Editing a minibinder against a bacterial MoaD/ThiS family protein

The target was a bacterial MoaD/ThiS family protein.

Target sequence: MKISVKCFATMAEAHQCDYRQASPHELPNGATVKDLAKVLGIAPEEVKLVFVNGKGAELDTVLKEGDQVGLAPATGGM

Starting binder: SSEEDARRFIRGLRRLDKYAGEMKKEDVINIYEFLAENPEDDRRAMRALVRYLARFVRRAGSRDIKDRAIEIVRRMAEEHGAEDVYEEFLRAIQ

The predicted pose of the binder on its target:
Amino acid sequence: MKISVKCFATMAEAHQCDYRQASPHELPNGATVKDLAKVLGIAPEEVKLVFVNGKGAELDTVLKEGDQVGLAPATGGM
Amino acid sequence: SSEEDARRFIRGLRRLDKYAGEMKKEDVINIYEFLAENPEDDRRAMRALVRYLARFVRRAGSRDIKDRAIEIVRRMAEEHGAEDVYEEFLRAIQ
């Protein structure tokens, strides 16, 4: 399934995602936000906020075809 | 359901507001822009977005953040025919 990802703050610099450019990713059916984070090289503990299609979500949220995922860190500004 | 979708959208806004003081202002406004591009087409969800964003704008005290927030809400309201939501926002950030 195809997933679109946007990352905020310092996550964008270190990983395969960016706020301004949604990054397409292919994941197995039934994959979660946590699985996506792992593919991106993002430790789950770095993620404070999860959005799926603009809605608040969690790391264990199951993704579906065409979902847009937003990830934000625990602490920004450093 | 659309009711559940609106609740989840609003929950995301509440969580963003909770952590906004720990984040760079630029990062917070970027997240609001992302949410406004994908709002639930529901007037309650859009009102919640602008109320939380107005709260952030007032706390940020930044002309740049204020100007960006106005443009974000203007575009969202224009796309969804929600001029009442835009006017509410403008009042809230004064």

All structures and outcomes described here were computed, and none was verified by measurement.

The first trial changed N to E at position 30, in helix 2 against target F8 and Y19, and D to E at position 67, outside the interface. The variant was predicted to bind about as well as the start, which remained the running best. E30 added a hydrogen bond to target Y19, apparently to little effect.

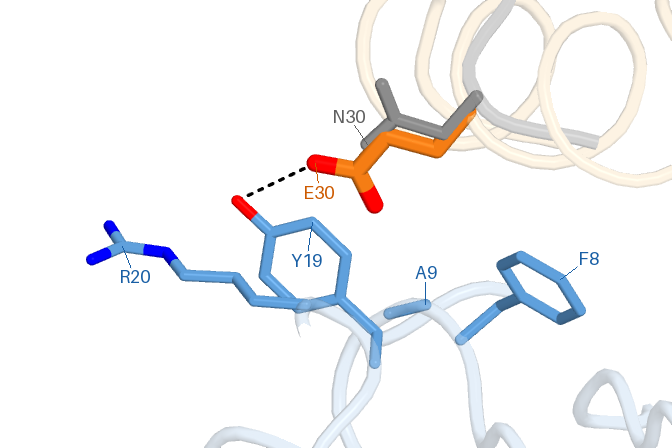
N to E at position 30 (old side chain gray, new orange), with target F8, A9, Y19 and R20 in blue. Throughout, dashed lines are the polar contacts of just the one model drawn; only those that persist from model to model count as bonds in the text.

Trial 2 changed D to F at position 5, beside target K55; E to L at position 22, whose backbone bonded to target G76; and F to L at position 34, which lay across target K6, F8, F51 and G70. The predicted grip was looser, and the edits were dropped. No reliable pose emerged; losing the broad aromatic contact at 34 was one possible cause.

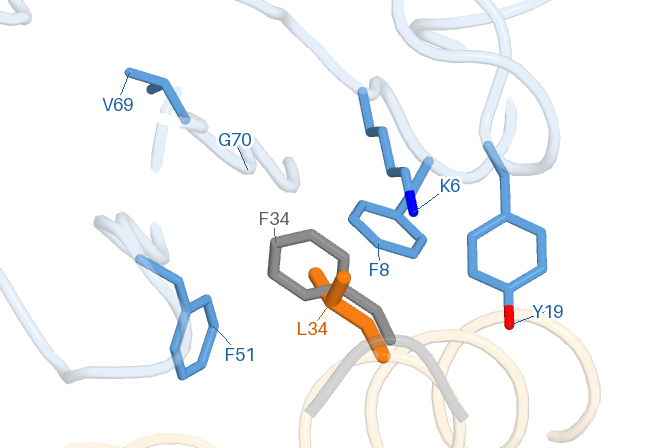
F to L at position 34, with target K6, F8, F51 and G70.

Trial 3 changed F to H at position 9, against target G54; K to Q at position 24, a loop residue without steady contact; and I to M at position 31, on target F8 and F51. Predicted affinity stood level with the running best, which was retained. H9 bonded to the target G54 backbone, Q24 grazed target T75 and M31 reached target A72, without net benefit.

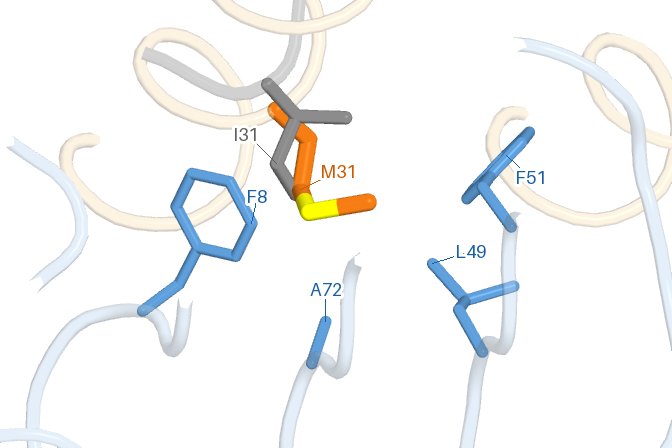
I to M at position 31, with target F8, L49, F51 and A72.

Trial 4 changed N to D at position 30, on target F8 and Y19, and Y to F at position 86, outside the interface. The modelled complex was about as tight, so the start stayed. D30 gained a salt bridge with target R20, perhaps too exposed to count for much.

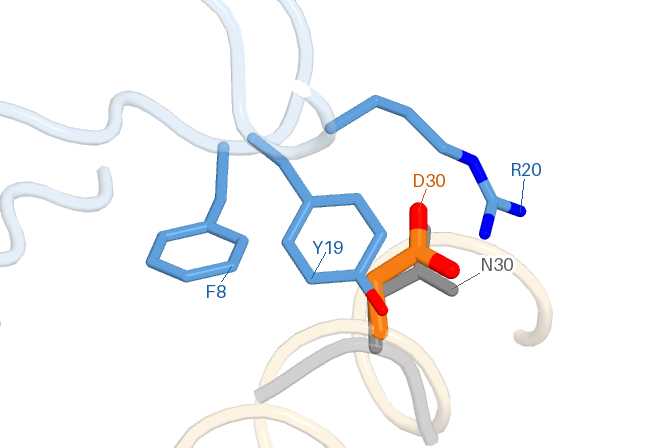
N to D at position 30, with target F8, Y19 and R20.

Trial 5 changed R to L at position 8, in helix 1 against target K55 and G56, and E to Q at position 40, a loop residue salt-bridged to that lysine. Predicted binding improved, making this the running best. L8 kept the backbone bond to target G56, Q40 and binder N38 bonded to the target N53 backbone, and binder D5 took over the salt bridge. Removing a positive charge beside the lysine may have helped.

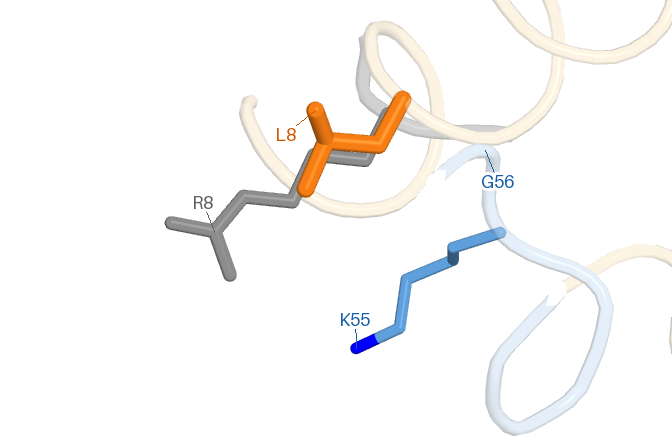
R to L at position 8, with target K55 and G56.

Trial 6 changed I to F at position 31, on target F8 and F51, and Q to D at position 40, against target N53 and K55. This variant was predicted to bind far worse and was discarded. It could not be placed reliably, though a rigid ring at 31 might have crowded the target's phenylalanines.

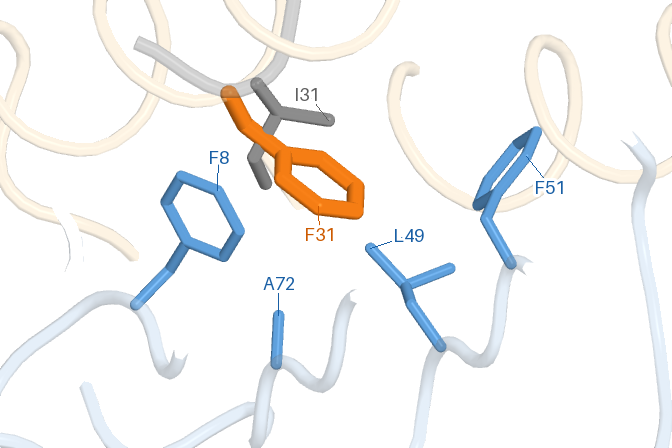
I to F at position 31, with target F8, L49, F51 and A72.

Trial 7 changed D to E at position 5, paired with target K55, and I to M at position 31, on target F8 and F51. The computed grip was looser, and neither edit stayed. M31 added target L49 and A72, but the salt bridge at 5 and the loop's bonds to target N53 disappeared, plausibly outweighing the extra packing.

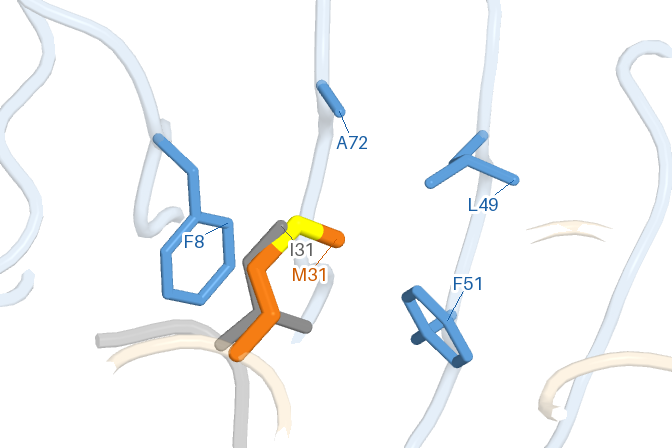
I to M at position 31, with target F8, L49, F51 and A72.

Trial 8 combined D to E at position 5, beside target K55; N to Q at position 30, on target F8 and Y19; and E to D at position 37, salt-bridged to target K6. Predicted affinity fell below the running best, which stood. E5 and Q30 preserved their contacts, but D37, probably too short, lost its partner, and the loop's bonds to target N53 went too.

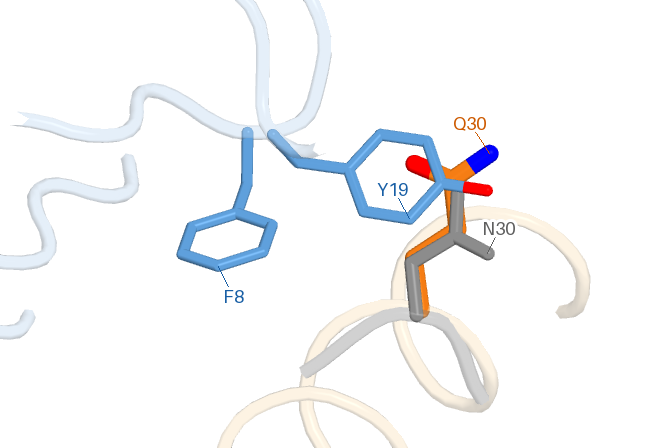
N to Q at position 30, with target F8 and Y19.

Trial 9 joined D to E at position 5, beside target K55, with N to V at position 38 and Q to I at position 40, both bonded to the target N53 backbone. The modelled complex was weaker and was set aside. V38 rested against target N53 and G54, I40 lost contact, and E5 made no salt bridge. Aliphatic side chains cannot hydrogen bond, which may have contributed.

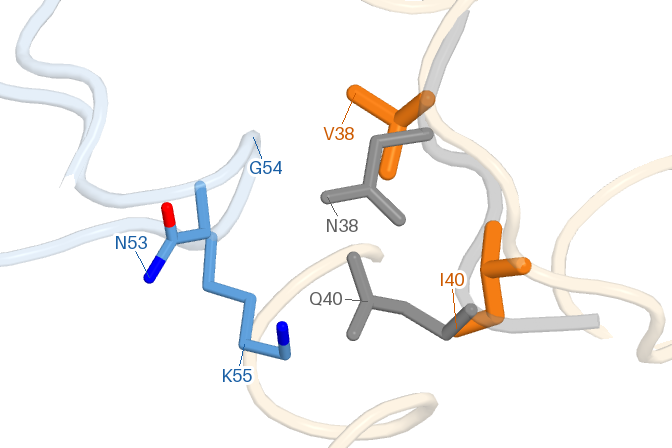
N to V at position 38 and Q to I at position 40, with target N53, G54 and K55.

Trial 10 changed E to L at position 22, skimming target A74 through G76, and D to G at position 27, against target A9. Predicted binding declined sharply, and both were rejected. There was no dependable pose to inspect, but glycine may have destabilized helix 2.

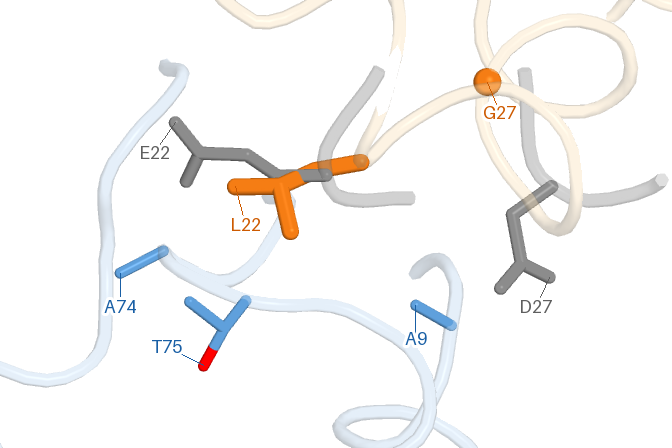
E to L at position 22 and D to G at position 27, overlaid on the earlier pose, with target A9, A74 and T75.

Trial 11 changed Y to L at position 19, on target K48 and L49; N to R at position 30, on target F8 and Y19; and E to M at position 83, outside the interface. The variant was predicted to bind better and became the running best. L19 stayed on target L49, while R30 kept its packing and hydrogen bonded to target Y19. E30 had also made such a bond without a gain, so arginine's length or charge, or another of the edits, probably mattered.

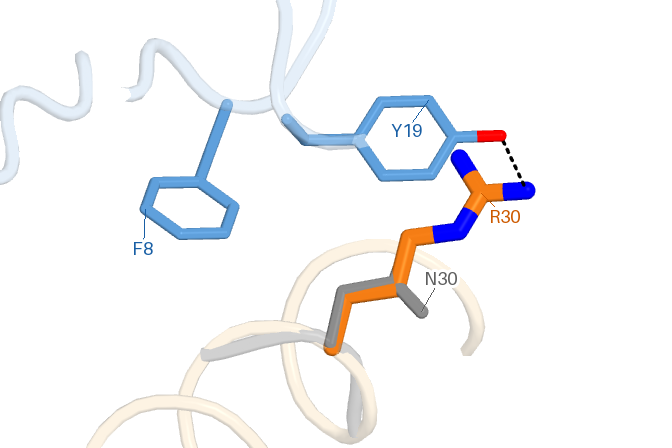
N to R at position 30, with target F8 and Y19.

Trial 12 changed E to M at position 22, brushing target A74, T75 and M78, and L to V at position 35, on target F51 and G54. The predicted grip was tighter, and both were carried forward. M22 remained peripheral and V35 kept the same partners. Binder F34 traded target F51 for V69, and the loop exchanged its bonds to target N53 for one from N38 to target Q68. These shifts did not clearly explain the gain.

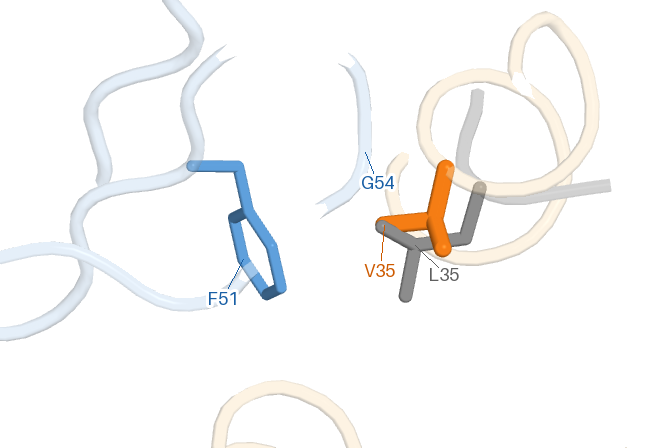
L to V at position 35, with target F51 and G54.

Trial 13 changed D to V at position 27, against target A9, and I to W at position 31, on target F8 and F51. Predicted affinity stood far below the running best, which was kept. As with phenylalanine at 31, no credible pose emerged, suggesting crowding, although neither ring was tested alone.

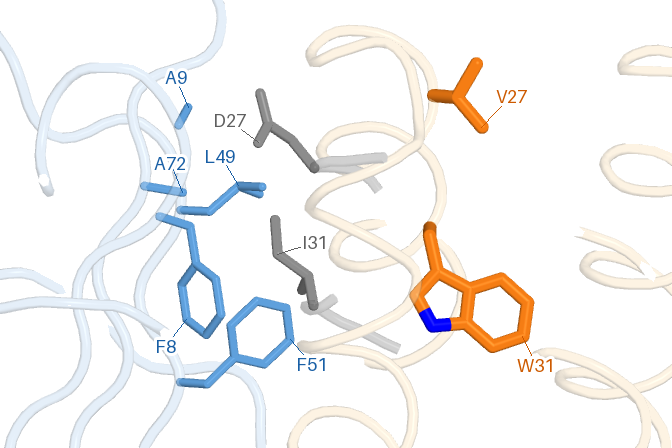
I to W at position 31 and D to V at position 27, overlaid on the earlier pose, with target F8, A9 and F51.

Trial 14 changed L to D at position 8, against target K55 and G56, and I to M at position 31, on target F8 and F51. The modelled complex was much weaker and was discarded. D8 kept its contacts and M31 spread further, but binder F34 and V35 lost target V69 and G54, respectively. Methionine had been tolerated in trial 3, so suspicion fell on aspartate, a poor helix former.

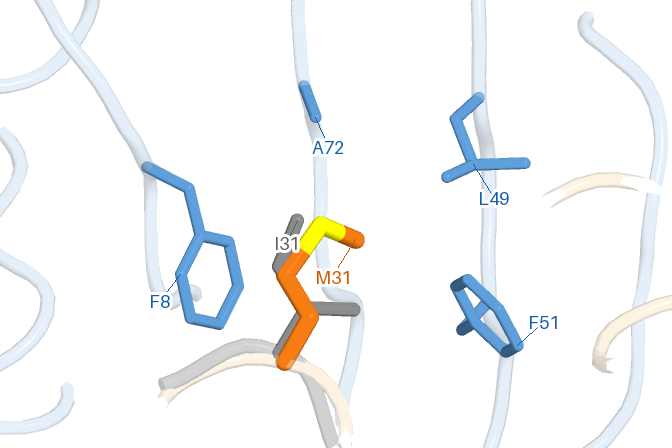
I to M at position 31, with target F8, L49, F51 and A72.

Trial 15 changed F to N at position 9, grazing target G54 through G56, and D to N at position 27, against target A9. Predicted binding declined steeply, and neither stayed. N9 and N27 bonded to the target backbone at G54 and F8, respectively, but binder L8 left target K55 and binder E37 lost target K6, apparently a poor exchange.

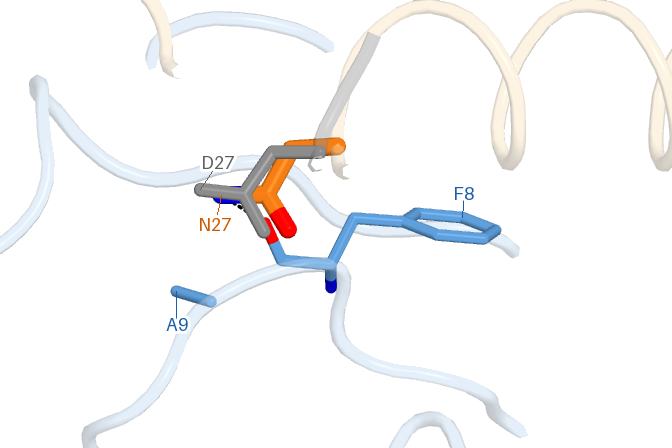
D to N at position 27, with target F8 and A9.

Trial 16 changed L to Y at position 8, against target K55 and G56; R to D at position 30, on target F8 and Y19; and E to D at position 37, paired with target K6. The variant was predicted to bind far worse and was dropped. Y8 held its contacts, but the shorter side chains lost the hydrogen bond at 30 and the salt bridge at 37, both likely costs.

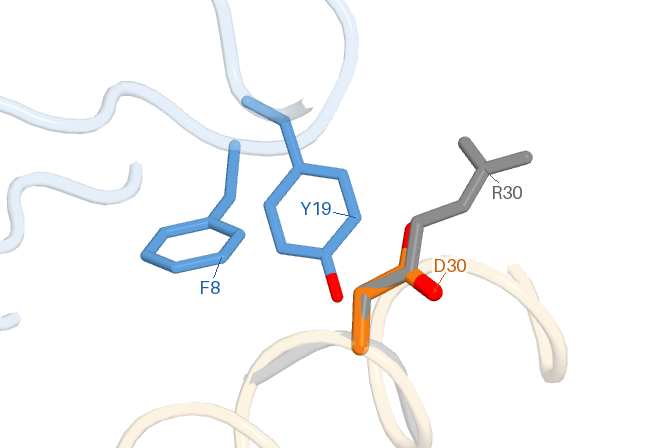
R to D at position 30, with target F8 and Y19.

Trial 17 changed D to L at position 5, salt-bridged to target K55, and L to V at position 16, lightly touching target L49 and F51. The computed grip was far looser, and both were rejected. V16 settled against target F51, while L5 still touched the lysine but could not pair with its charge, a plausible part of the loss.

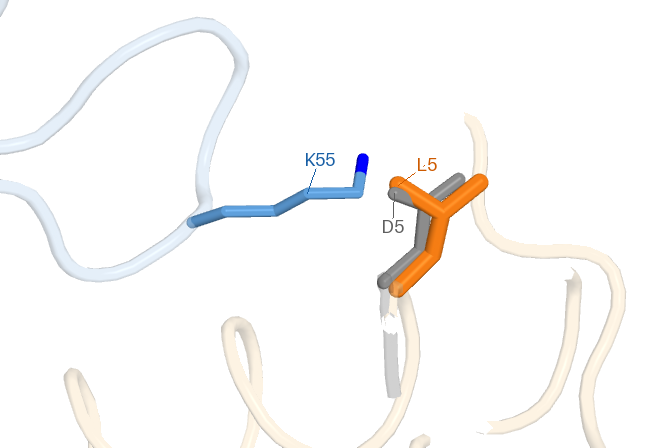
D to L at position 5, with target K55.

The best design overall came from trial 12, included the edits of trials 5 and 11, and was predicted to bind far better than the start.

Final binder: SSEEDARLFIRGLRRLDKLAGMMKKEDVIRIYEFVAENPQDDRRAMRALVRYLARFVRRAGSRDIKDRAIEIVRRMAEEHGAMDVYEEFLRAIQ

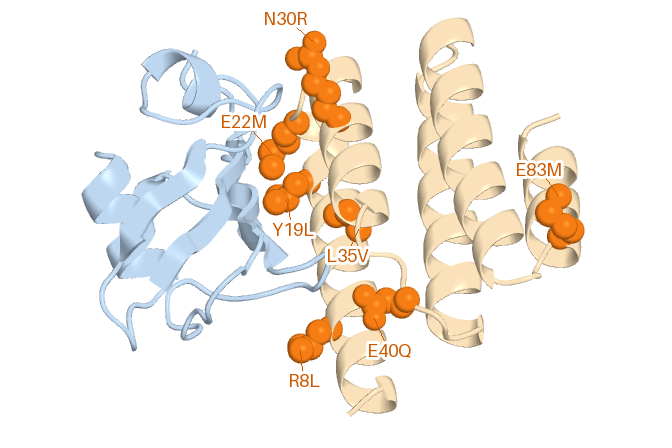
The final complex, with the target pale blue, the binder pale orange and altered side chains as orange spheres.

Taken together, the predictions favored a hydrophobic center, with binder I31, F34 and V35 covering the patch around target F8 and F51, flanked by L19 on target L49 and L8 on target K55. Around it they favored matched polar partners: binder D5 with target K55, R15 with target E58, E37 with target K6, R30 with target Y19 and N38 with target Q68, plus D27 against target A9. They disfavored variants with aromatics at 31, leucine at 34, aspartate at 8 or 37, aliphatic residues at 38 and 40, or replacements for D5 or D27. Because edits always came in groups, each of these preferences remained an inference.